# Nanobody substitutions against a bacterial acylphosphatase

A glycine at the end of a helix marked this site on a bacterial acylphosphatase, with no side chain to shield its backbone. Around it lay a tyrosine and an arginine on the same helix, a phenylalanine and a proline in the following loop, and a glutamate and an aspartate farther along. The binder was a nanobody.

Target sequence: MKRFRCYFSGRVQGVGFRFYVERAALGFPGLTGFVRNLADGRVEVVAEAEGPVLDAFLEALRGGDLGRNVRRLEVLEEKATGAFADFRITF

Starting nanobody: QVQLVESGGGLVQPGGSLRLSCAASRSITNIVYVGWYRQAPGKERESVASHTRSGIELYADSVKGRFTISRDNAKNTVYLQMNSLKPEDTAVYYCTTFDAGSPKVSWGQGTQVTVSS

The predicted pose of the binder on its target:
Amino acid sequence: MKRFRCYFSGRVQGVGFRFYVERAALGFPGLTGFVRNLADGRVEVVAEAEGPVLDAFLEALRGGDLGRNVRRLEVLEEKATGAFADFRITF
Amino acid sequence: QVQLVESGGGLVQPGGSLRLSCAASRSITNIVYVGWYRQAPGKERESVASHTRSGIELYADSVKGRFTISRDNAKNTVYLQMNSLKPEDTAVYYCTTFDAGSPKVSWGQGTQVTVSS
Repeated sequence: MKRFRCYFSGRVQGVGFRFYVERAALGFPGLTGFVRNLADGRVEVVAEAEGPVLDAFLEALRGGDLGRNVRRLEVLEEKATGAFADFRITF
Repeated sequence: QVQLVESGGGLVQPGGSLRLSCAASRSITNIVYVGWYRQAPGKERESVASHTRSGIELYADSVKGRFTISRDNAKNTVYLQMNSLKPEDTAVYYCTTFDAGSPKVSWGQGTQVTVSS
């Protein structure tokens, strides 16, 4: 069980990216966390799951039409805490 | 929109096997993932298995080693092979896809699986 904290830069706010992330998360068993807009224009995704599940999830987020709007993705690995019951858009 | 039709459910004894099929109305090659959810009476739907576009297979812990997801892109069909079935596997099983282009999660009508003595 790991936690990834991810920062997506580019044309990622106001284009439906958070809704895309939330819907993508449904296909990843045991994946929990959140996605939100940041005031600096980035999108933050925090996800907890087994390492292979997290890797597949990030690949899915970079694919597709909205993934082409991502100019930069930073990923920080953190200690998983089991803090989340589901995956949600937050504010 | 992708239309999805599940089949292959039924009544089976504990320890038995079933193979579920999900026919898609069009190509599933550019789908972010295809997968299976289930919903037992009085419970929320849960993800059981997924097959990503890049070929990664993902499973819920409760079914690892017993269930296998696969797909045949030429037939636009997704399969779930369920072995060593337990009463806890009793549920309606739904095929699902996520199309990044529209972006929409599509669901089938469901097929009932009942595992009982």

Every structure and binding effect here was a computed estimate, and nothing was measured. Residues are numbered sequentially along each chain, without an antibody numbering scheme. Each mutant was made from the best design so far and compared with it.

## 1. V105T

The binder's Val105, in CDR3, rested against target Arg23. V105T was flagged for a predicted loss of affinity and was dropped. Threonine hydrogen-bonded to Arg23, and binder Thr52 reached target Phe28, but other packing against target Phe28, Pro29 and Val53 disappeared. The new bond apparently did not make up for the lost nonpolar contact.

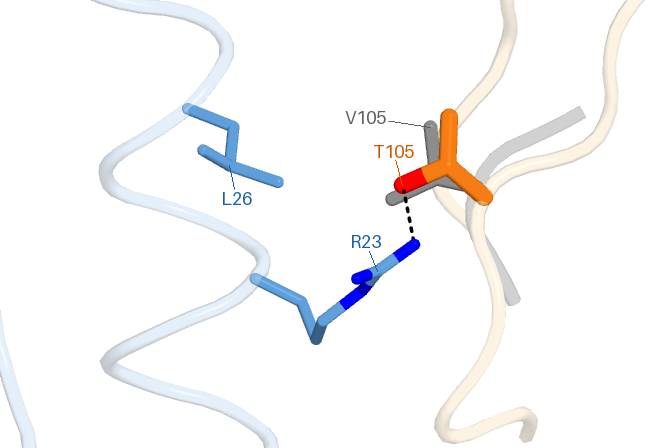
V105T beside target Arg23 and Leu26, with the old side chain gray, the new one orange and target residues blue. Only one of the repeated predictions is pictured each time, with dashes for its possible hydrogen bonds; some don't hold up in repeat predictions, and the text doesn't count them.

## 2. I56S and A100I

The binder's Ile56, in CDR2, grazed target Ala56 and Glu59, while its Ala100, in CDR3, lay against target Tyr20. With I56S and A100I applied, predicted binding fell sharply, and both were discarded. The mutant could not be placed reliably on the target. Isoleucine may have crowded position 100, but neither substitution was tested alone.

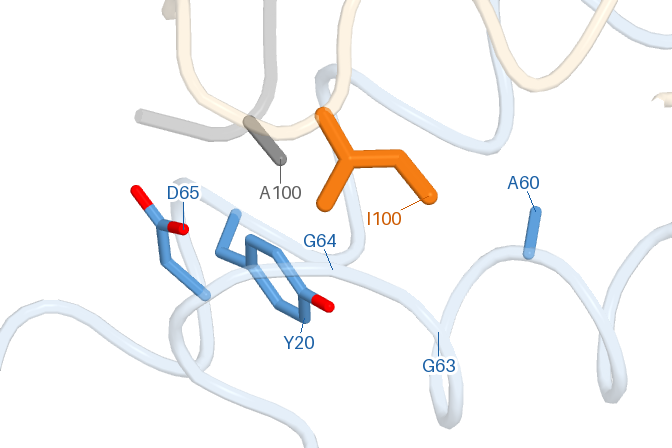
A100I near target Tyr20, Ala60, Gly63, Gly64 and Asp65.

## 3. I56H

I56H replaced the same binder isoleucine, which only brushed target Ala56 and Glu59. The mutant was predicted to far outperform the starting design and became the best design so far. Histidine settled against Ala56 and hydrogen-bonded to Glu59. Binder Thr52 also met target Phe28, and binder Arg53 bonded to the target's Gly63 backbone, though binder Val32 left target Ala60. A ring with polar nitrogens probably suited a spot where a methyl group adjoined a carboxylate.

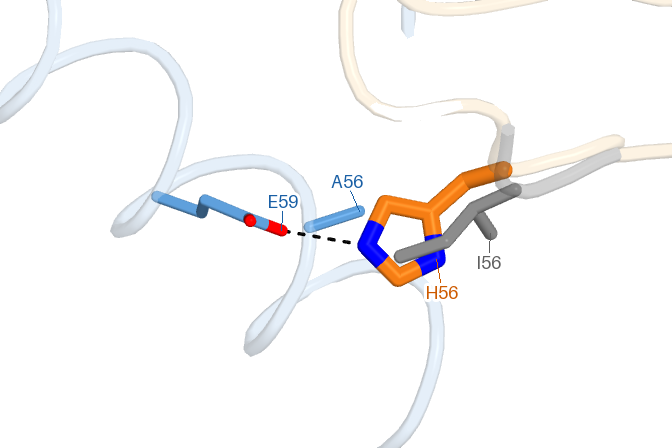
I56H with target Ala56 and Glu59.

## 4. F98E

The binder's Phe98, in CDR3, covered target Tyr20, Arg23 and Ala24. F98E drew a flag for a large predicted affinity loss and was rejected. No dependable binding arrangement emerged. Glutamate might have paired with Arg23, but this helix face seemed to need the ring's broad nonpolar surface.

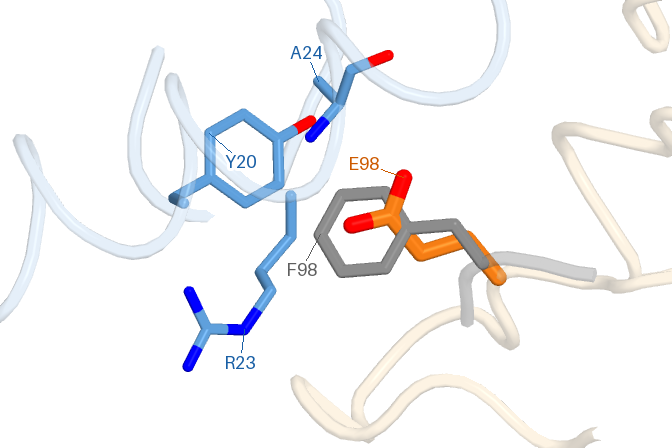
F98E, laid onto the earlier design's pose, with target Tyr20, Arg23 and Ala24.

## 5. Y33W and P103I

The binder's Tyr33, in CDR1, hydrogen-bonded to the backbone of target Arg23 and Gly27 and contacted Ala24, Leu26 and Gly27. Its Pro103, in CDR3, skimmed target Tyr20. When Y33W and P103I were applied, predicted binding went up, and both were carried forward.

Tryptophan bonded to the Ala24 backbone and stayed against Leu26 and Gly27, while isoleucine lay across target Phe19 and Tyr20. Binder Ser50 fitted against Gly27, and a close approach of like charges, binder Asp61 and target Glu50, disappeared. Better nonpolar coverage of the helix plausibly helped, though the credit could not be divided.

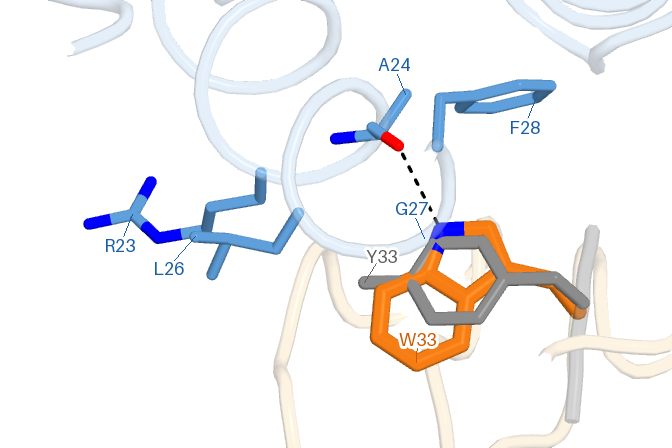
Y33W with target Arg23, Ala24, Leu26, Gly27 and Phe28.

## 6. Y59S and I103R

The binder's Tyr59, just past the CDR2 tip, lightly touched target Pro29, and its Ile103 sat on target Phe19 and Tyr20. The Y59S and I103R mutant was predicted to fall far short of the best design so far and was set aside. Its placement was uncertain. Arginine may have been unwelcome near the target's own Arg23, but the loss of Tyr59 could also have mattered.

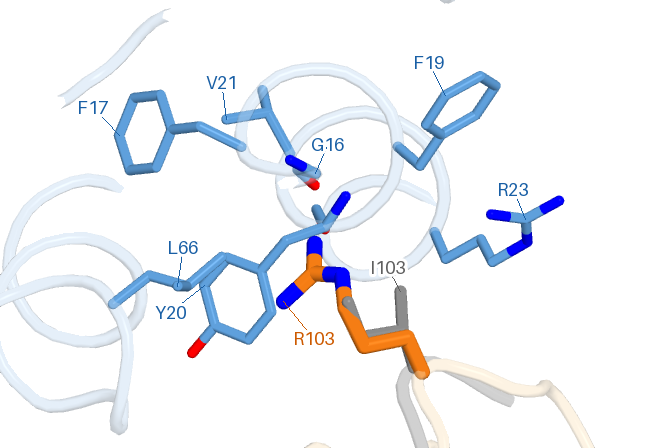
I103R, laid onto the earlier design's pose, near target Gly16, Phe17, Phe19, Tyr20, Val21, Arg23 and Leu66.

## 7. G101R

The binder's Gly101, in CDR3, had no consistent target contact. G101R was flagged as making little predicted difference to affinity and was not kept. Arginine only brushed target Asp65, without a salt bridge, so the position probably lay too far out to exploit that charge.

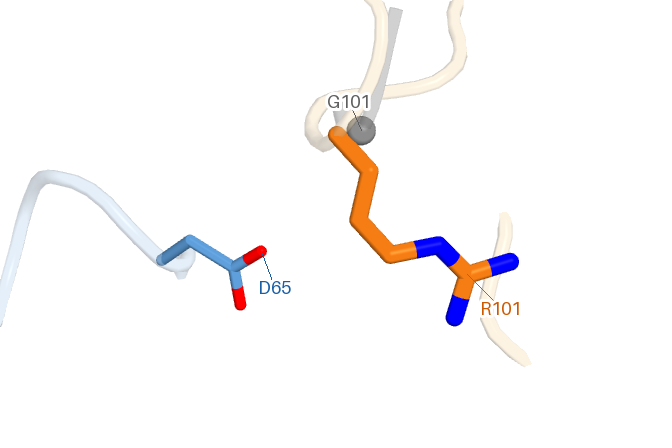
G101R near target Asp65.

## 8. T52I

The binder's Thr52, in CDR2, leaned on target Phe28. With T52I applied, predicted binding stayed about flat, and threonine was retained. Isoleucine kept the Phe28 contact. Binder Trp33 gained a bond to the target's Arg23 backbone and binder Ala100 reached target Asp65, but binder Ser54 lost its bond to target Glu59. These changes may have cancelled out.

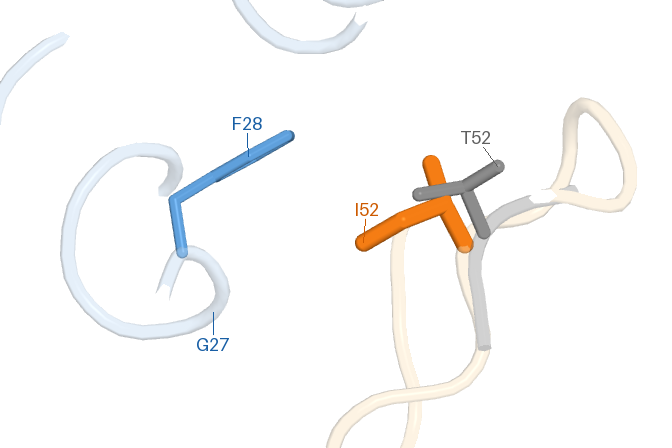
T52I with target Gly27 and Phe28.

## 9. R53Y and S54Y

In CDR2, the binder's Arg53 grazed target Gly63 and Gly64, and its Ser54 hydrogen-bonded to target Glu59. The R53Y and S54Y mutant badly underperformed the best design so far in predicted binding and was dropped. It found no trustworthy position on the target. Adjacent rings may have been too bulky, and the pair also removed a positive charge near acidic target residues.

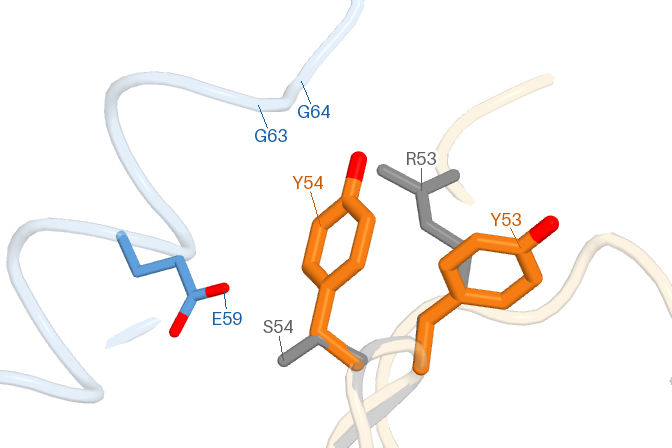
R53Y and S54Y, laid onto the earlier design's pose, with target Glu59, Gly63 and Gly64.

## 10. S50E

The binder's Ser50, in CDR2, sat against target Gly27 and hydrogen-bonded to its backbone. The flag on S50E was a steep drop in predicted affinity, so serine stayed. The complex could not be modelled with confidence. Glutamate was probably too long for the space, and it could not donate a hydrogen bond to a backbone carbonyl.

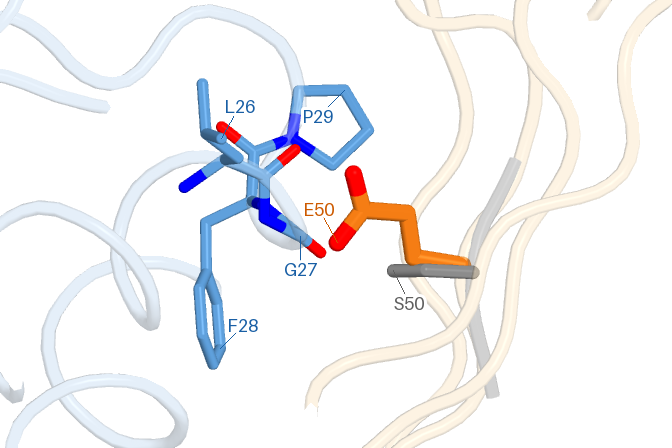
S50E, laid onto the earlier design's pose, with target Leu26, Gly27, Phe28 and Pro29.

## 11. S50R

S50R put the opposite charge in place of that serine, which bonded to the target's Gly27 backbone. When it was applied, predicted binding went far down, and it was discarded. Again the docking was unreliable. Arginine can donate hydrogen bonds, so the two mutants together suggested a tight spot that excluded long, charged side chains of either sign.

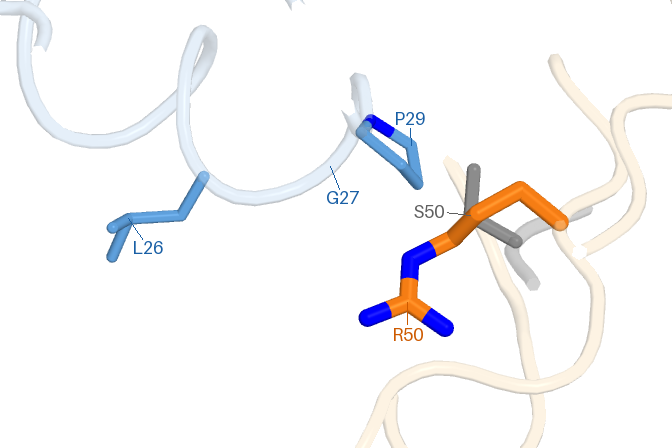
S50R near target Leu26, Gly27 and Pro29.

## 12. F98P and G101S

The binder's Phe98 spanned target Tyr20, Arg23 and Ala24, while its Gly101 made no lasting contact. The F98P and G101S mutant was predicted to trail the best design so far by a wide margin and was rejected. No convincing complex formed. Proline was the likelier cause, since F98E had fared similarly and position 101 had tolerated arginine, but the pair was not separated.

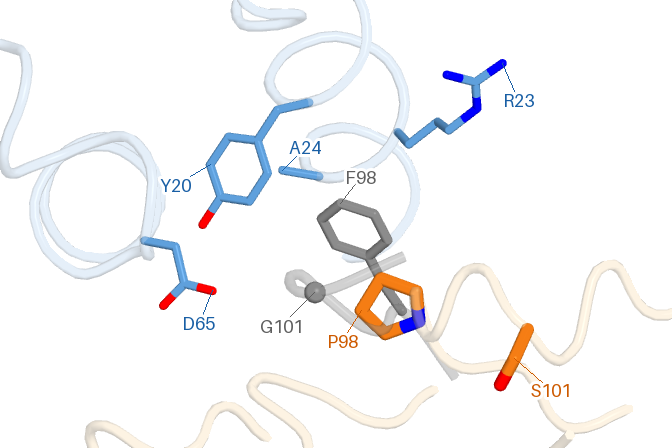
F98P and G101S, laid onto the earlier design's pose, with target Tyr20, Arg23, Ala24 and Asp65.

## 13. L58I

The binder's Leu58, in CDR2, contacted target Phe28, Pro29 and Ala56. L58I was flagged as roughly neutral for predicted affinity, and leucine remained. Isoleucine held Phe28 and Pro29 and traded Ala56 for target Val53. This nonpolar patch seemed to accept either shape.

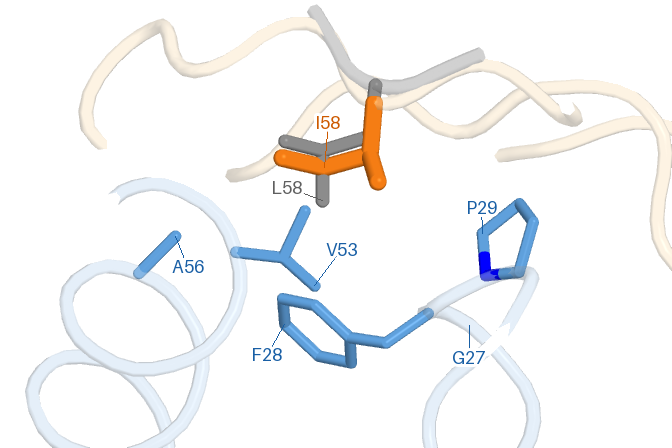
L58I with target Gly27, Phe28, Pro29, Val53 and Ala56.

## 14. A100G

The binder's Ala100 rested its methyl group on target Tyr20. With A100G applied, predicted binding rose, and the mutant became the best design so far. Glycine only skimmed Tyr20 and target Asp65, but binder Arg53 now formed a salt bridge with Asp65. Removing the methyl may have given the loops room or flexibility to make that pairing.

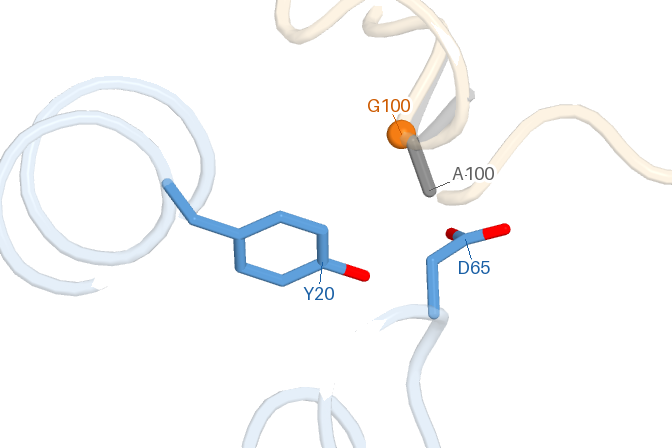
A100G with target Tyr20 and Asp65.

## 15. W33L

The binder's Trp33 bonded to the target's Ala24 backbone and covered Ala24, Leu26 and Gly27. The W33L mutant was predicted to bind far more weakly than the best design so far and was dropped. The nanobody shifted, leaving leucine against target Gly27 and Phe28 and binder Val32 against target Ala60. Binder Ser50 and Thr52 lost their packing, and the salt bridge to Asp65 broke. Leucine lacked the flat ring and hydrogen-bond donor shared by tyrosine and tryptophan, which probably anchored the nanobody.

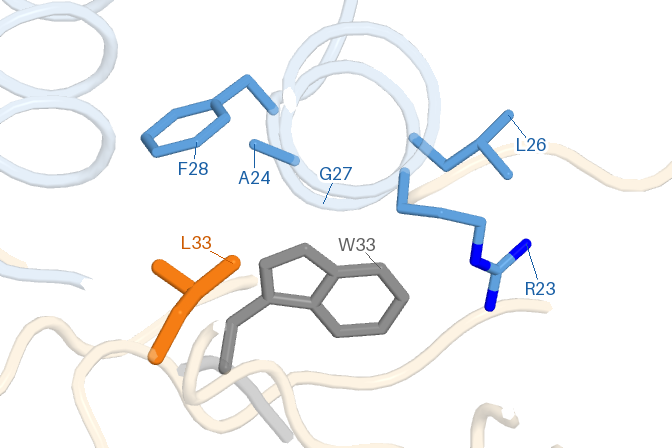
W33L with target Arg23, Ala24, Leu26, Gly27 and Phe28.

## 16. H56W and G100L

The binder's His56 lay against target Ala56 and bonded to Glu59, while its Gly100 brushed target Tyr20 and Asp65. H56W with G100L raised a flag for a large predicted affinity loss, and neither was kept. Tryptophan gave up the histidine's contacts and merely grazed target Asp55. Leucine reached target Ala60 and Gly64, and binder Arg53 lost its salt bridge. Added bulk at either position could have been responsible.

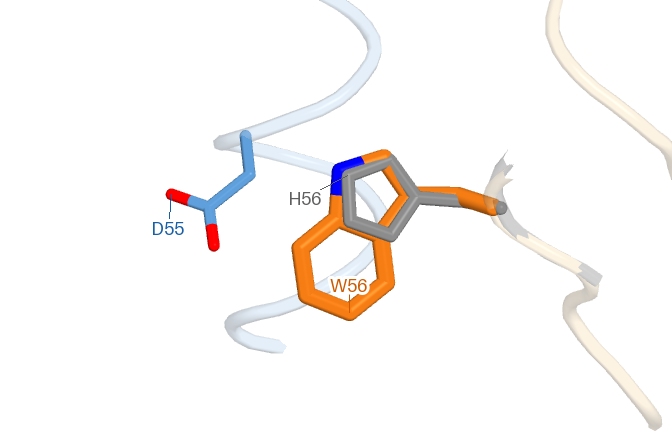
H56W near target Asp55, with the old binder laid onto the new pose.

## 17. W33Y and G101Y

The binder's Trp33 bonded to the target's Ala24 backbone and lay over the helix end, and its Gly101 lightly touched target Asp65. When W33Y and G101Y were applied, predicted binding declined, so both were discarded. Tyr33 kept the same packing partners and bonded to the backbone of target Arg23 and Gly27 instead, while Tyr101 only skimmed Asp65. The contacts did not explain the decline. A preference for tryptophan was plausible but not isolated.

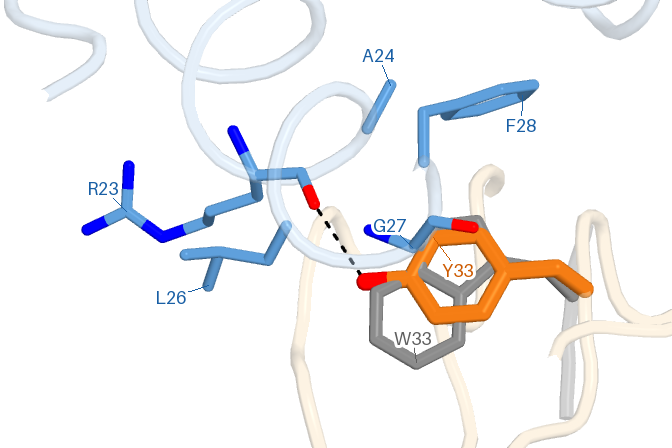
W33Y with target Arg23, Ala24, Leu26, Gly27 and Phe28.

## 18. G100N

The binder's Gly100 made only glancing contact with target Tyr20 and Asp65. The G100N mutant was predicted to underperform the best design so far and was not kept. Asparagine pressed against target Gly64 and Asp65 and hydrogen-bonded to the backbone and side chain of Asp65. Binder Arg53 lost its salt bridge and bonded to the target's Gly63 backbone instead. Asparagine apparently competed for Asp65 and displaced a more valuable interaction.

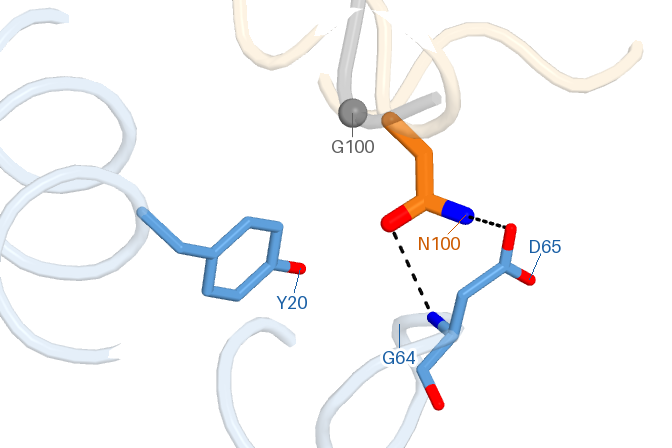
G100N with target Tyr20, Gly64 and Asp65.

## What the target wanted from a binder

The best design overall came from mutant 14 and carried Y33W, I56H, A100G and P103I. It had a confidently modelled interface and was predicted to bind far better than the starting nanobody.

Final nanobody: QVQLVESGGGLVQPGGSLRLSCAASRSITNIVWVGWYRQAPGKERESVASHTRSGHELYADSVKGRFTISRDNAKNTVYLQMNSLKPEDTAVYYCTTFDGGSIKVSWGQGTQVTVSS

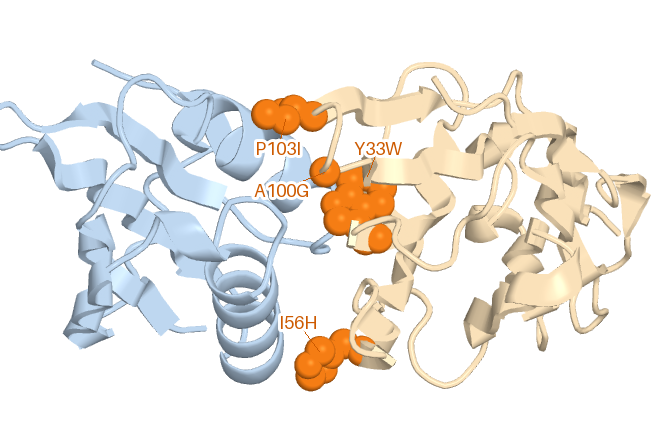
The whole final complex, with the target pale blue, the binder pale orange and the side chains that differ from the start as orange spheres.

At the helix end around target Gly27, the predictions favored an aromatic hydrogen-bond donor at binder position 33, possibly tryptophan over tyrosine, and a small serine at 50. Binder Tyr37 added a bond to the target's Leu26 backbone but was never varied. Over target Phe19, Tyr20, Arg23 and Ala24, they favored nonpolar cover from binder Phe98, Ile103 and Val105. Target Phe28 and Pro29 accepted threonine or isoleucine at binder position 52 and leucine or isoleucine at 58.

On the target's acidic side, the predictions favored binder His56 bonding to Glu59, alongside binder Ser54, and a glycine at 100 that left binder Arg53 free to pair with Asp65. They disfavored long, charged side chains at 50, loss of the ring at 33 or 98, and added bulk at 100. New hydrogen bonds from positions 100 and 105 came with weaker predicted binding when existing contacts were lost in exchange.